Target, a RelE/ParE family toxin of a type II toxin-antitoxin system from Pseudomonadota: MTLEPVSGAAKRAFDKLPKDAKEDFAKALQDVMNGRTPSMDFNPLNDLGKGIKGVIELKINGSPAYRTVYVAKFNNKVYLLHAFTKTTNGVDKQAMSVVVKRYKEIPK

Starting design, a 71-residue minibinder: QKEEEESDRYLEIARRILEEYEREYPNSKDEKELEKIYEEVQKNISDPLIVVILAFLIAELKREVRKKEKQ

Co-folded model of the target and the binder:
């Protein structure tokens, strides 16, 4: 599978993560690009709204915690949607709003 | 600051690798050739962060190719 950021903003969000977090996420993303389940903690995001499917949140837990969000859809492509530092104990509504917005930017 | 410098170094390494592959594929302005470079990167580059950075660079090149095809 190929990996593409959905937009320049998605790329910049990933680029802003600390190097160690990017390395850990990159290992998991490489697994996904090879058709494997990511070799790190992850959570499917099933409650993002009508018509939004296949969204996965990769998780680095700790203080600080980090997230990288992608979708693996049809056509052998992985789209990077968002990456962020998790500052909340529950759902990060602002980050999920960004994920939903960028999901809609995926080329059809 | 030190982390930004390390990130810039990784980008530079990835750019050098892409230039080497582009020499082997002189039609790298073609989306099919870019896909071949992508496959070679996944086979031969062991550092996952370099692979991801290369994937992003290749995605940017594909976008430029698509723009030129529409002109």
């Amino acid at each position: 599978m190929t990996l593409e950021p959905v937009s320049g903003a998605a790329k910049r969000a990933f680029d802003k993560l600390p190097k160690d977090a990017k390395e850990d996420f990159a290992k998991a993303l490489q697994d996904v690009m090879n058709g494997r389940t990511p070799s790190m903690d992850f959570n499917p995001l099933n409650d993002l709204g009508k018509g939004i499917k296949g969204v996965i949140e990769l998780k680095i837990n700790g203080s600080p915690a980090y997230r990288t969000v992608y979708v693996a859809k049809f056509n052998n492509k992985v789209y990077l949607l968002h990456a962020f530092t998790k500052t909340t104990n529950g759902v990060d509504k602002q980050a999920m709003s960004v994920v939903v917005k960028r999901y809609k930017e995926i080329p059809k | 600051q030190k982390e930004e410098e390390e990130s810039d170094r990784y980008l530079e390494i990835a750019r050098r690798i892409l230039e080497e592959y582009e020499r082997e594929y002189p039609n790298s302005k073609d989306e099919k050739e870019l896909e071949k470079i992508y496959e070679e990167v996944q086979k031969n580059i062991s550092d996952p962060l370099i692979v991801v950075i290369l994937a992003f660079l290749i995605a940017e090149l594909k976008r430029e190719v698509r723009k030129k095809e529409k002109q």

The site combines the target's N-terminal segment (M1 to S7), a helical surface running from K11 to N34, and strand residues K77 and L80. The binder's third helix lies across it, with the first and second helices at the edges. All structures and binding outcomes here are computed predictions, not measurements. Each variant is compared with the baseline, the best design so far, and every mutation is in the binder.

## Variant 1

Problem: V52, in helix 3, rests against target L3, F14 and A26. In what direction, if any, would V52->N move binding?

Solution: Sharply downward, the prediction says. No reliable complex emerges, probably because a polar amide is poorly suited to burial in this hydrophobic patch.

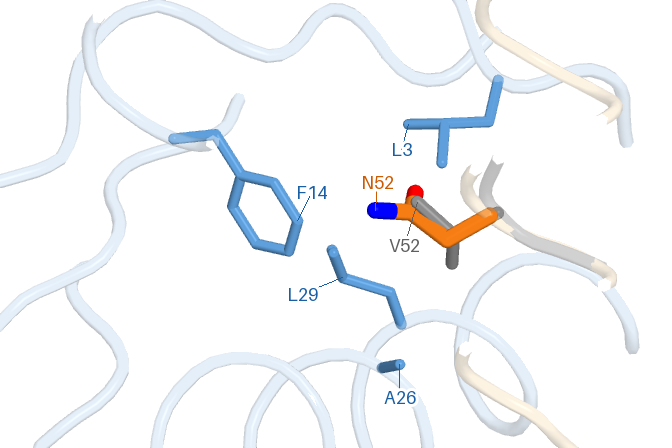
V52->N laid onto the earlier pose near target L3, F14, A26 and L29, with the old side chain gray, the new one orange and target residues blue. Dashes in these pictures mark polar contacts in a single prediction; the text counts only contacts that most of the models share.

## Variant 2

Problem: Y10 leans on target K19, E35 grazes target T2, and K62 grazes target T2 and E4. If Y10->D, E35->Y and K62->N were made, would binding suffer?

Solution: No, predicted binding holds steady. Y35 meets target T2, while D10 and N62 make no lasting contact and binder E6 loses its salt bridge to target K19. These edge contacts may be dispensable, or gains and losses may cancel.

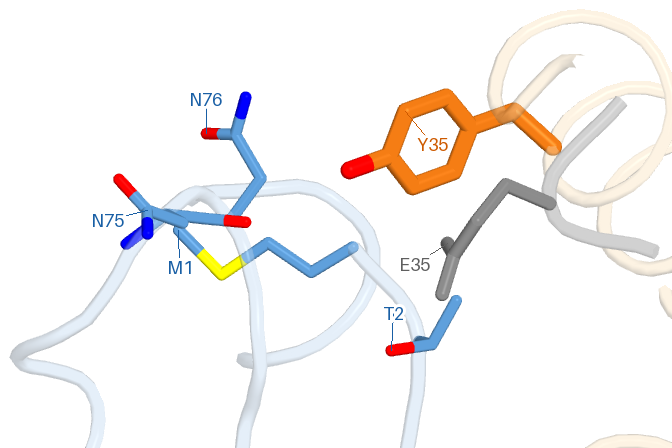
E35->Y near target M1, T2, N75 and N76, with the old binder laid onto the new pose.

## Variant 3

Problem: Y10 touches target K19, and V52 touches target L3, F14 and A26. Do Y10->F and V52->T hurt binding?

Solution: Yes, they are predicted to hurt. F10 keeps its contact, but T52 retains only target F14. Threonine has valine's shape with a hydroxyl replacing one methyl, so polarity at 52 is again the likely cause, though the mutations are not separated.

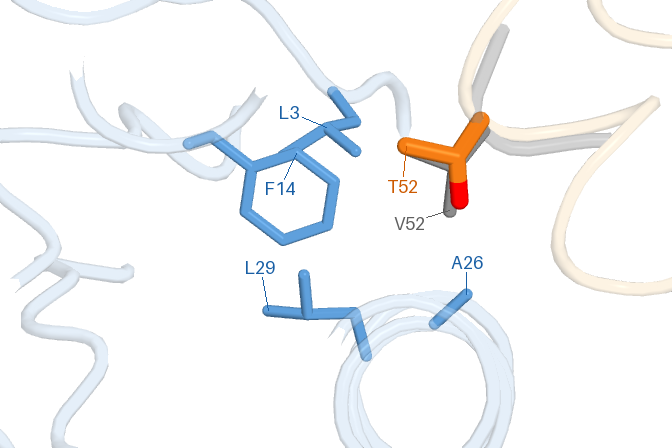
V52->T beside target L3, F14, A26 and L29.

## Variant 4

Problem: E35 brushes target T2, and R66 sits near the like charge of target K77. Which way would E35->D and R66->E move binding?

Solution: Neither way in the model. Neither new residue holds a target contact. The like-charge pairing disappears but no salt bridge replaces it, suggesting that these positions contribute little.

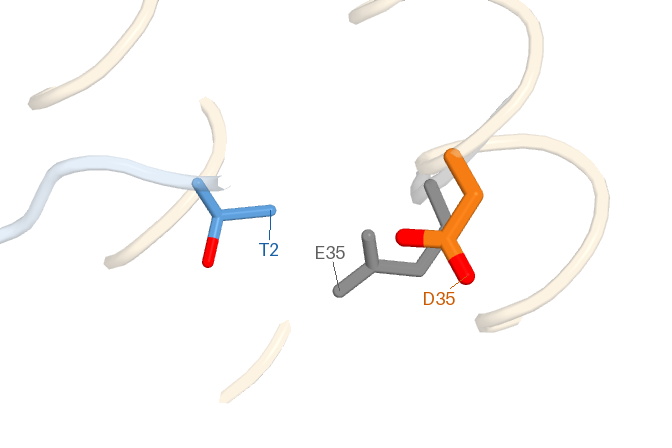
E35->D near target T2.

## Variant 5

Problem: Early in helix 3, P48 lies against target A26, K27 and Q30, and V51 skims target Q30 and M33. With P48->W and V51->N, would binding suffer?

Solution: Yes, predicted binding suffers badly, with no dependable placement on the target. Tryptophan may be too large for proline's close fit, and asparagine removes nonpolar surface near target M33. Either could be responsible.

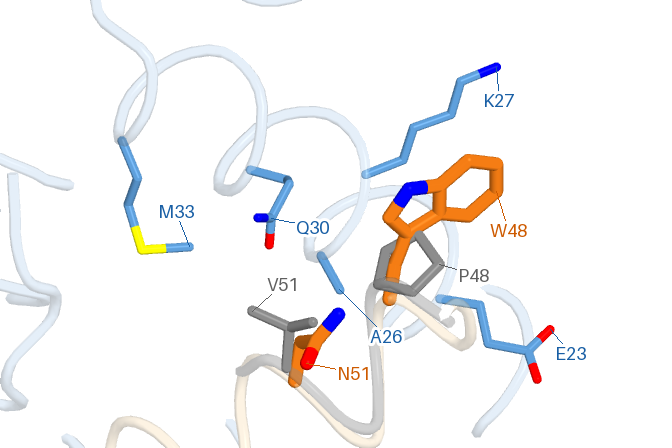
P48->W and V51->N with target E23, A26, K27, Q30 and M33.

## Variant 6

Problem: E6 forms a salt bridge with target K19, Q42 grazes target M1, M33 and N34, and P48 meets target A26, K27 and Q30. Do E6->Q, Q42->E and P48->A hurt binding?

Solution: Yes, severely in the model, which cannot settle on a complex. Variant 2 lost the salt bridge without net cost, so suspicion falls on the new charge at 42 or the missing proline, whose rigid ring may both start the helix and fit the target.

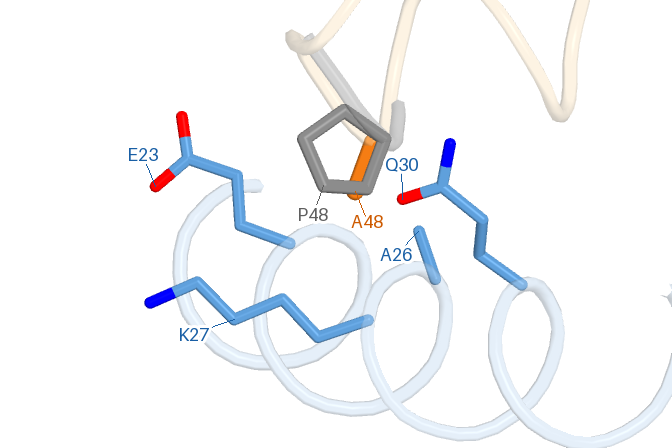
P48->A laid onto the earlier pose near target E23, A26, K27 and Q30.

## Variant 7

Problem: E3 lightly touches target P18 and K19, as Q42 does target M1, M33 and N34. Where would E3->I and Q42->A take binding?

Solution: Predicted binding stays put. Neither new residue engages the target steadily. Binder Y10 gains a hydrogen bond to target E23, while binder Y38 loses its two to the target backbone, hinting that those are not essential.

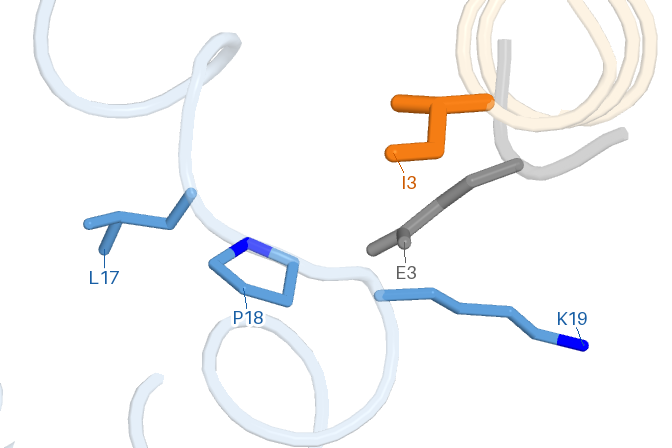
E3->I near target L17, P18 and K19.

## Variant 8

Problem: Y10 touches target K19, and A55 just reaches target L3. Y38, in helix 2, contacts target M1 and T2 and hydrogen-bonds to the backbone of target M1 and L3. Would binding suffer from Y10->G, Y38->F and A55->V?

Solution: Yes, it is expected to suffer. G10 and F38 lose contact, while V55 presses on target L3. Glycine may loosen helix 1, F38 lacks the hydrogen-bonding hydroxyl, and valine may crowd the interface, but no cause is isolated.

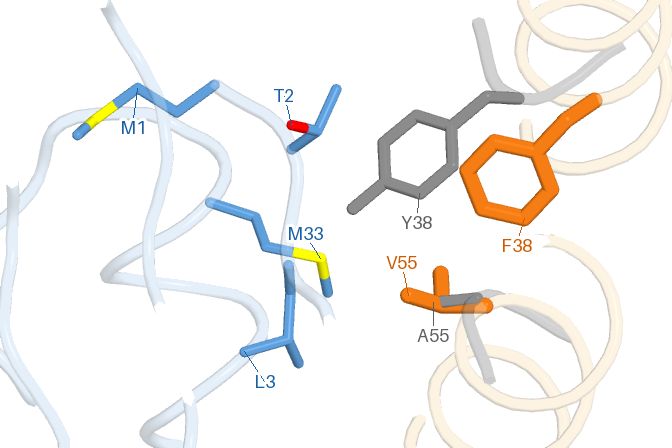
Y38->F and A55->V with target M1, T2, L3 and M33.

## Variant 9

Problem: Y38 lies along target M1 and T2 and makes two hydrogen bonds to the target backbone. Does Y38->L hurt binding?

Solution: No, it is predicted to help. L38 gives up the hydrogen bonds but contacts target T2 and M33, and binder Q42 now reaches M33 too. The smaller side chain plausibly lets helix 2 settle against the methionine. This variant becomes the baseline.

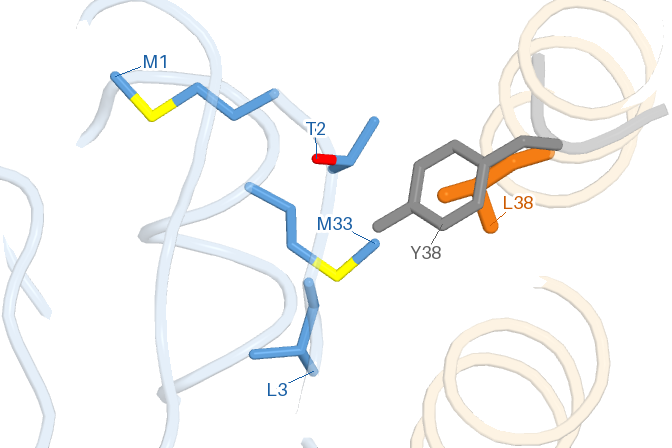
Y38->L among target M1, T2, L3 and M33.

## Variant 10

Problem: In the baseline, A59 sits against target E4, K62 forms a salt bridge with it, and K70 has no regular contact. In what direction would A59->K, K62->L and K70->A move binding?

Solution: Steeply downward by prediction, leaving no trustworthy pose. A lysine near a glutamate looks attractive, but position 59 may have room only for something small. The loss of K62 could also contribute.

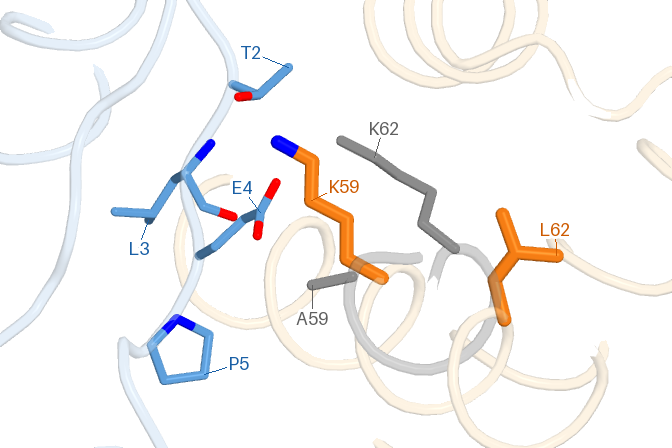
A59->K and K62->L laid onto the earlier pose near target T2, L3, E4 and P5.

## Variant 11

Problem: A55, in helix 3, touches target L3. If A55->I were made, would binding suffer?

Solution: Yes, computed binding suffers. I55 reaches target L3 and M33, but binder L38 loses T2 and M33, and binder Q42 also loses M33. The added bulk seems to push helix 2 away, which would fit the result with valine in variant 8.

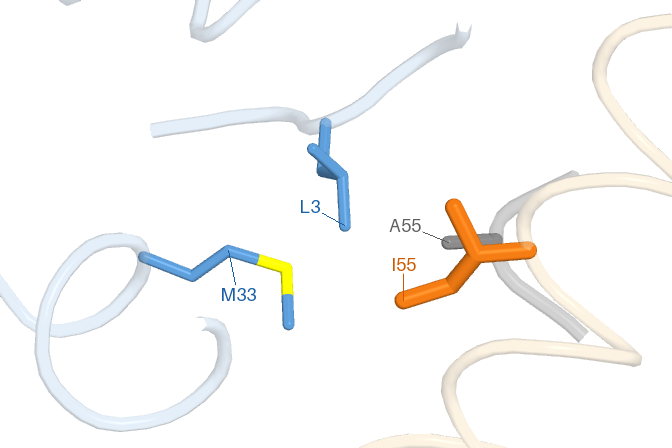
A55->I beside target L3 and M33.

## Variant 12

Problem: Neither Q1, at the binder's N-terminus, nor E39, in helix 2, holds a target contact. Do Q1->S and E39->K hurt binding?

Solution: No, the model says they help. Both new residues also stay clear of the target, so contacts do not explain the gain. Both mutations join Y38->L in the baseline.

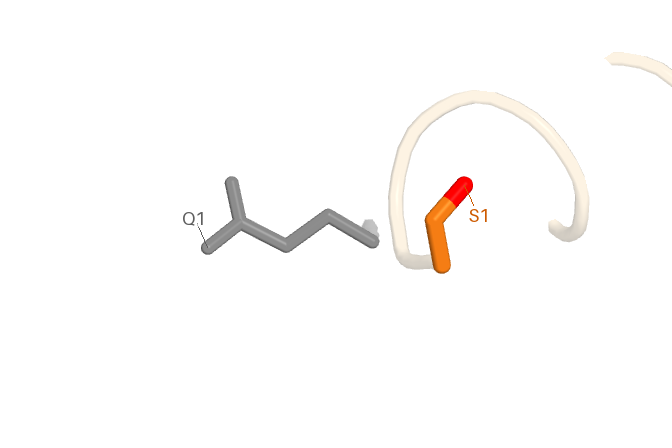
Q1->S, with no target residue close enough to draw.

## Variant 13

Problem: S7, in helix 1, hydrogen-bonds to target K22 in this baseline, while Y21 and L57 have no stable target contacts. Which way would S7->E, Y21->K and L57->Y move binding?

Solution: Far downward, as modelled. None of the new residues engages the target. The bond to target K22 goes, as do binder Y10's hydrogen bond to target K19 and the contacts of binder L38 and Q42 with target M33. Such scattered losses may reflect disturbed packing between the binder's helices.

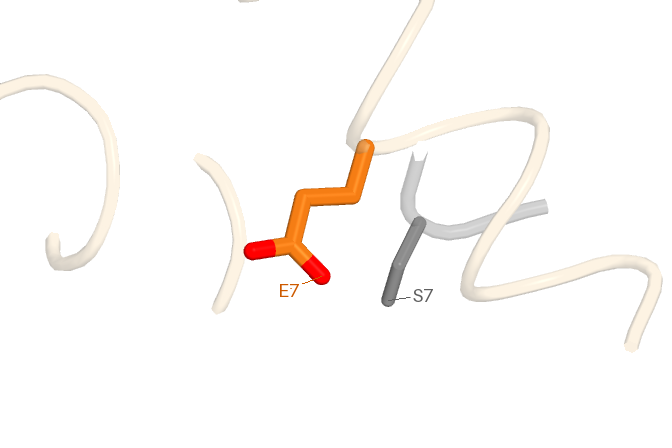
S7->E, with the old binder laid onto the new pose and no target residue close enough to draw.

## Variant 14

Problem: L38 touches target T2 and M33, L49 lies along target K22, E23 and A26, and F56 nestles among target L3, P5, K11, F14 and L80. Would binding suffer under L38->V, L49->Q and F56->W?

Solution: Yes, heavily, and no convincing complex is predicted. Tryptophan may overfill the phenylalanine's pocket, glutamine makes a nonpolar contact polar, and valine shortens the reach at 38. Their shares of the loss are unknown.

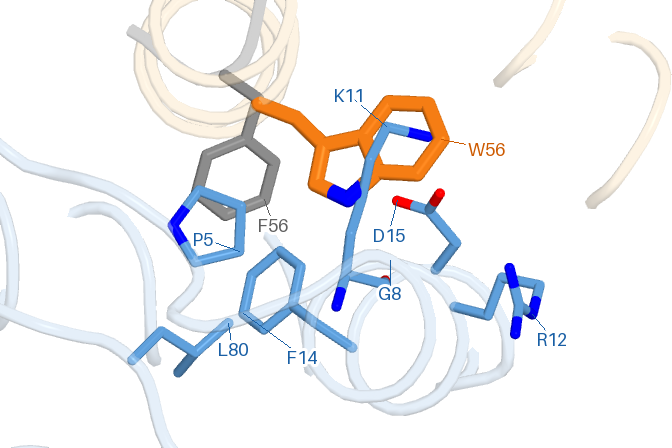
F56->W laid onto the earlier pose among target P5, K11, F14, D15 and L80.

## Variant 15

Problem: L57, in helix 3, has no persistent target contact. Does L57->Y alone hurt binding?

Solution: Yes, it hurts predicted binding, though less than variant 13 does. Y57 stays off the target, yet binder P48 loses target Q30, and binder E3 and S7 pick up target K16 and D15. The larger ring probably alters the binder's internal packing and shifts its seating.

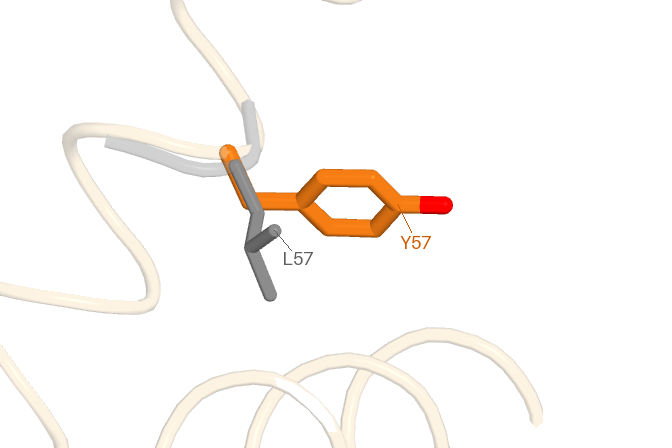
L57->Y, with no target residue close enough to draw.

## Variant 16

Problem: L38, Q42 and V51 all touch target M33, and L38 also touches target T2. In what direction would L38->N, Q42->I and V51->L move binding?

Solution: Upward, according to the prediction. N38 keeps target T2, I42 covers T2 and M33, and L51 spans Q30 and M33. The backbone of binder loop residues I45 and S46 gains hydrogen bonds to target Q30. Nonpolar side chains at 42 and 51 plausibly enclose the methionine better, although the credit belongs to the set. All three mutations enter the baseline.

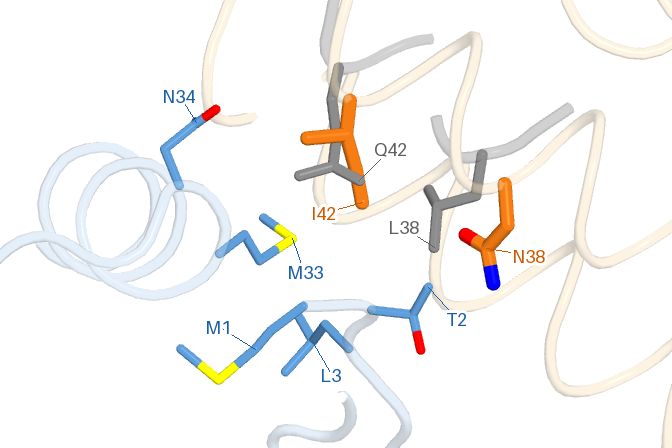
Q42->I and L38->N with target M1, T2, L3, M33 and N34.

## Variant 17

Problem: E31, in helix 2, and L57 both lack steady contact with the target. If E31->Q and L57->Y were made, would binding suffer?

Solution: Yes, it suffers in the model. Neither new residue reaches the target, and the contacts offer no explanation. Since L57->Y is unfavorable alone, it is the likelier cause.

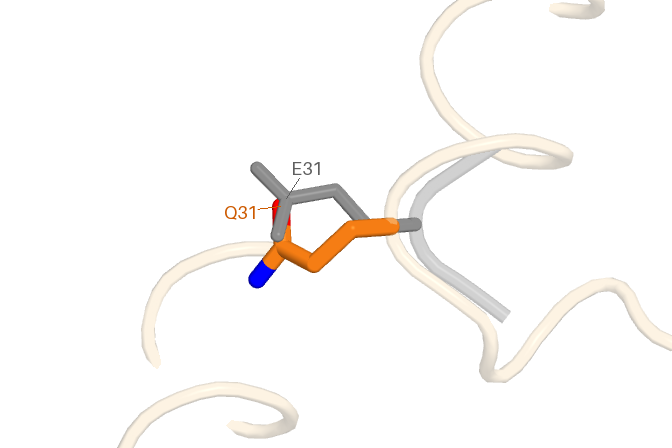
E31->Q, with no target residue close enough to draw.

## Variant 18

Problem: L11, in helix 1, has no regular target contact, N38 touches target T2, and I42 touches target T2 and M33. Do L11->K, N38->L and I42->Q hurt binding?

Solution: Yes, they are computed to hurt. L38 keeps target T2, and Q42 touches target M33 and hydrogen-bonds to the backbone of target M1. However, the loop's bonds to target Q30 vanish, and binder V52 loses target L29. L51 alone seems insufficient to hold that arrangement, though K11, which is off the interface, may also unsettle the fold.

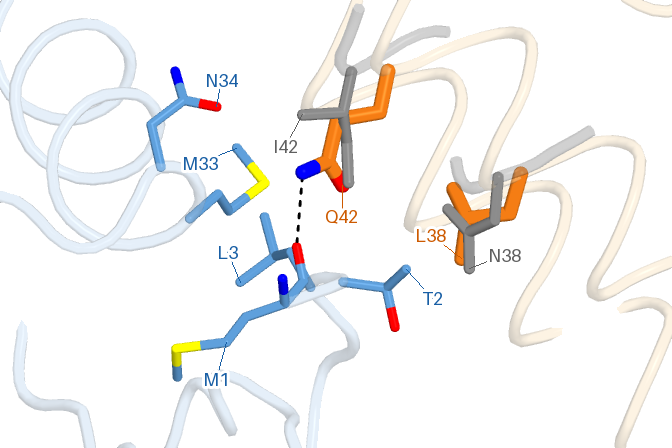
I42->Q and N38->L with target M1, T2, L3, M33 and N34.

## What the predictions favor

The best design is variant 16, predicted to bind far better than the start and with a confidently modelled interface. It carries Q1->S, Y38->N, E39->K, Q42->I and V51->L.

Final sequence: SKEEEESDRYLEIARRILEEYEREYPNSKDEKELEKINKEVIKNISDPLILVILAFLIAELKREVRKKEKQ

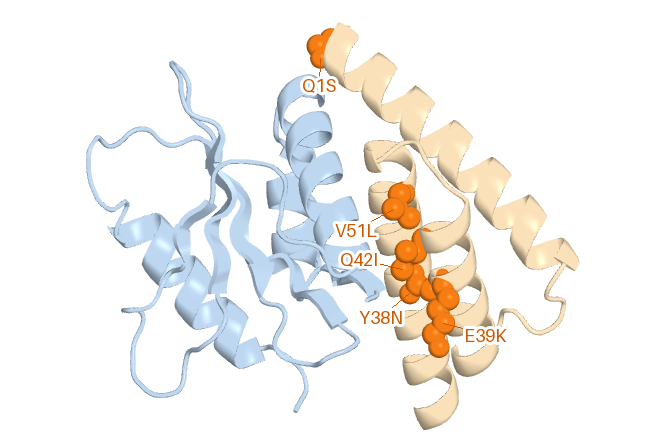
The final complex, with the target pale blue, the binder pale orange and side chains that differ from the start as orange spheres.

The predictions favor a closely fitted, nonpolar face on binder helix 3. V52 covers target L3, F14, A26 and L29, and F56 fills the pocket lined by target L3, P5, K11, F14 and L80. P48 and L49 lie along the target helix around A26. Small alanines at 55 and 59 appear to let the binder sit close to target L3 and E4. Of these six positions, only 52 and 55 are tested singly.

Beside that core, the models favor I42 and L51 around target M33, with N38 against target T2 and the binder's loop backbone bonded to target Q30. Position 38 does well with leucine or, in that combination, asparagine. Charged residues at the rim, such as binder E35 and R66, seem more forgiving.

The changes to avoid, on these predictions, are polarity at 52, bulk at 55 and tyrosine at 57, even though 57 lies off the interface. Replacing P48, making 49 polar or enlarging 56 or 59 also looks risky, on the weaker evidence of combined mutations.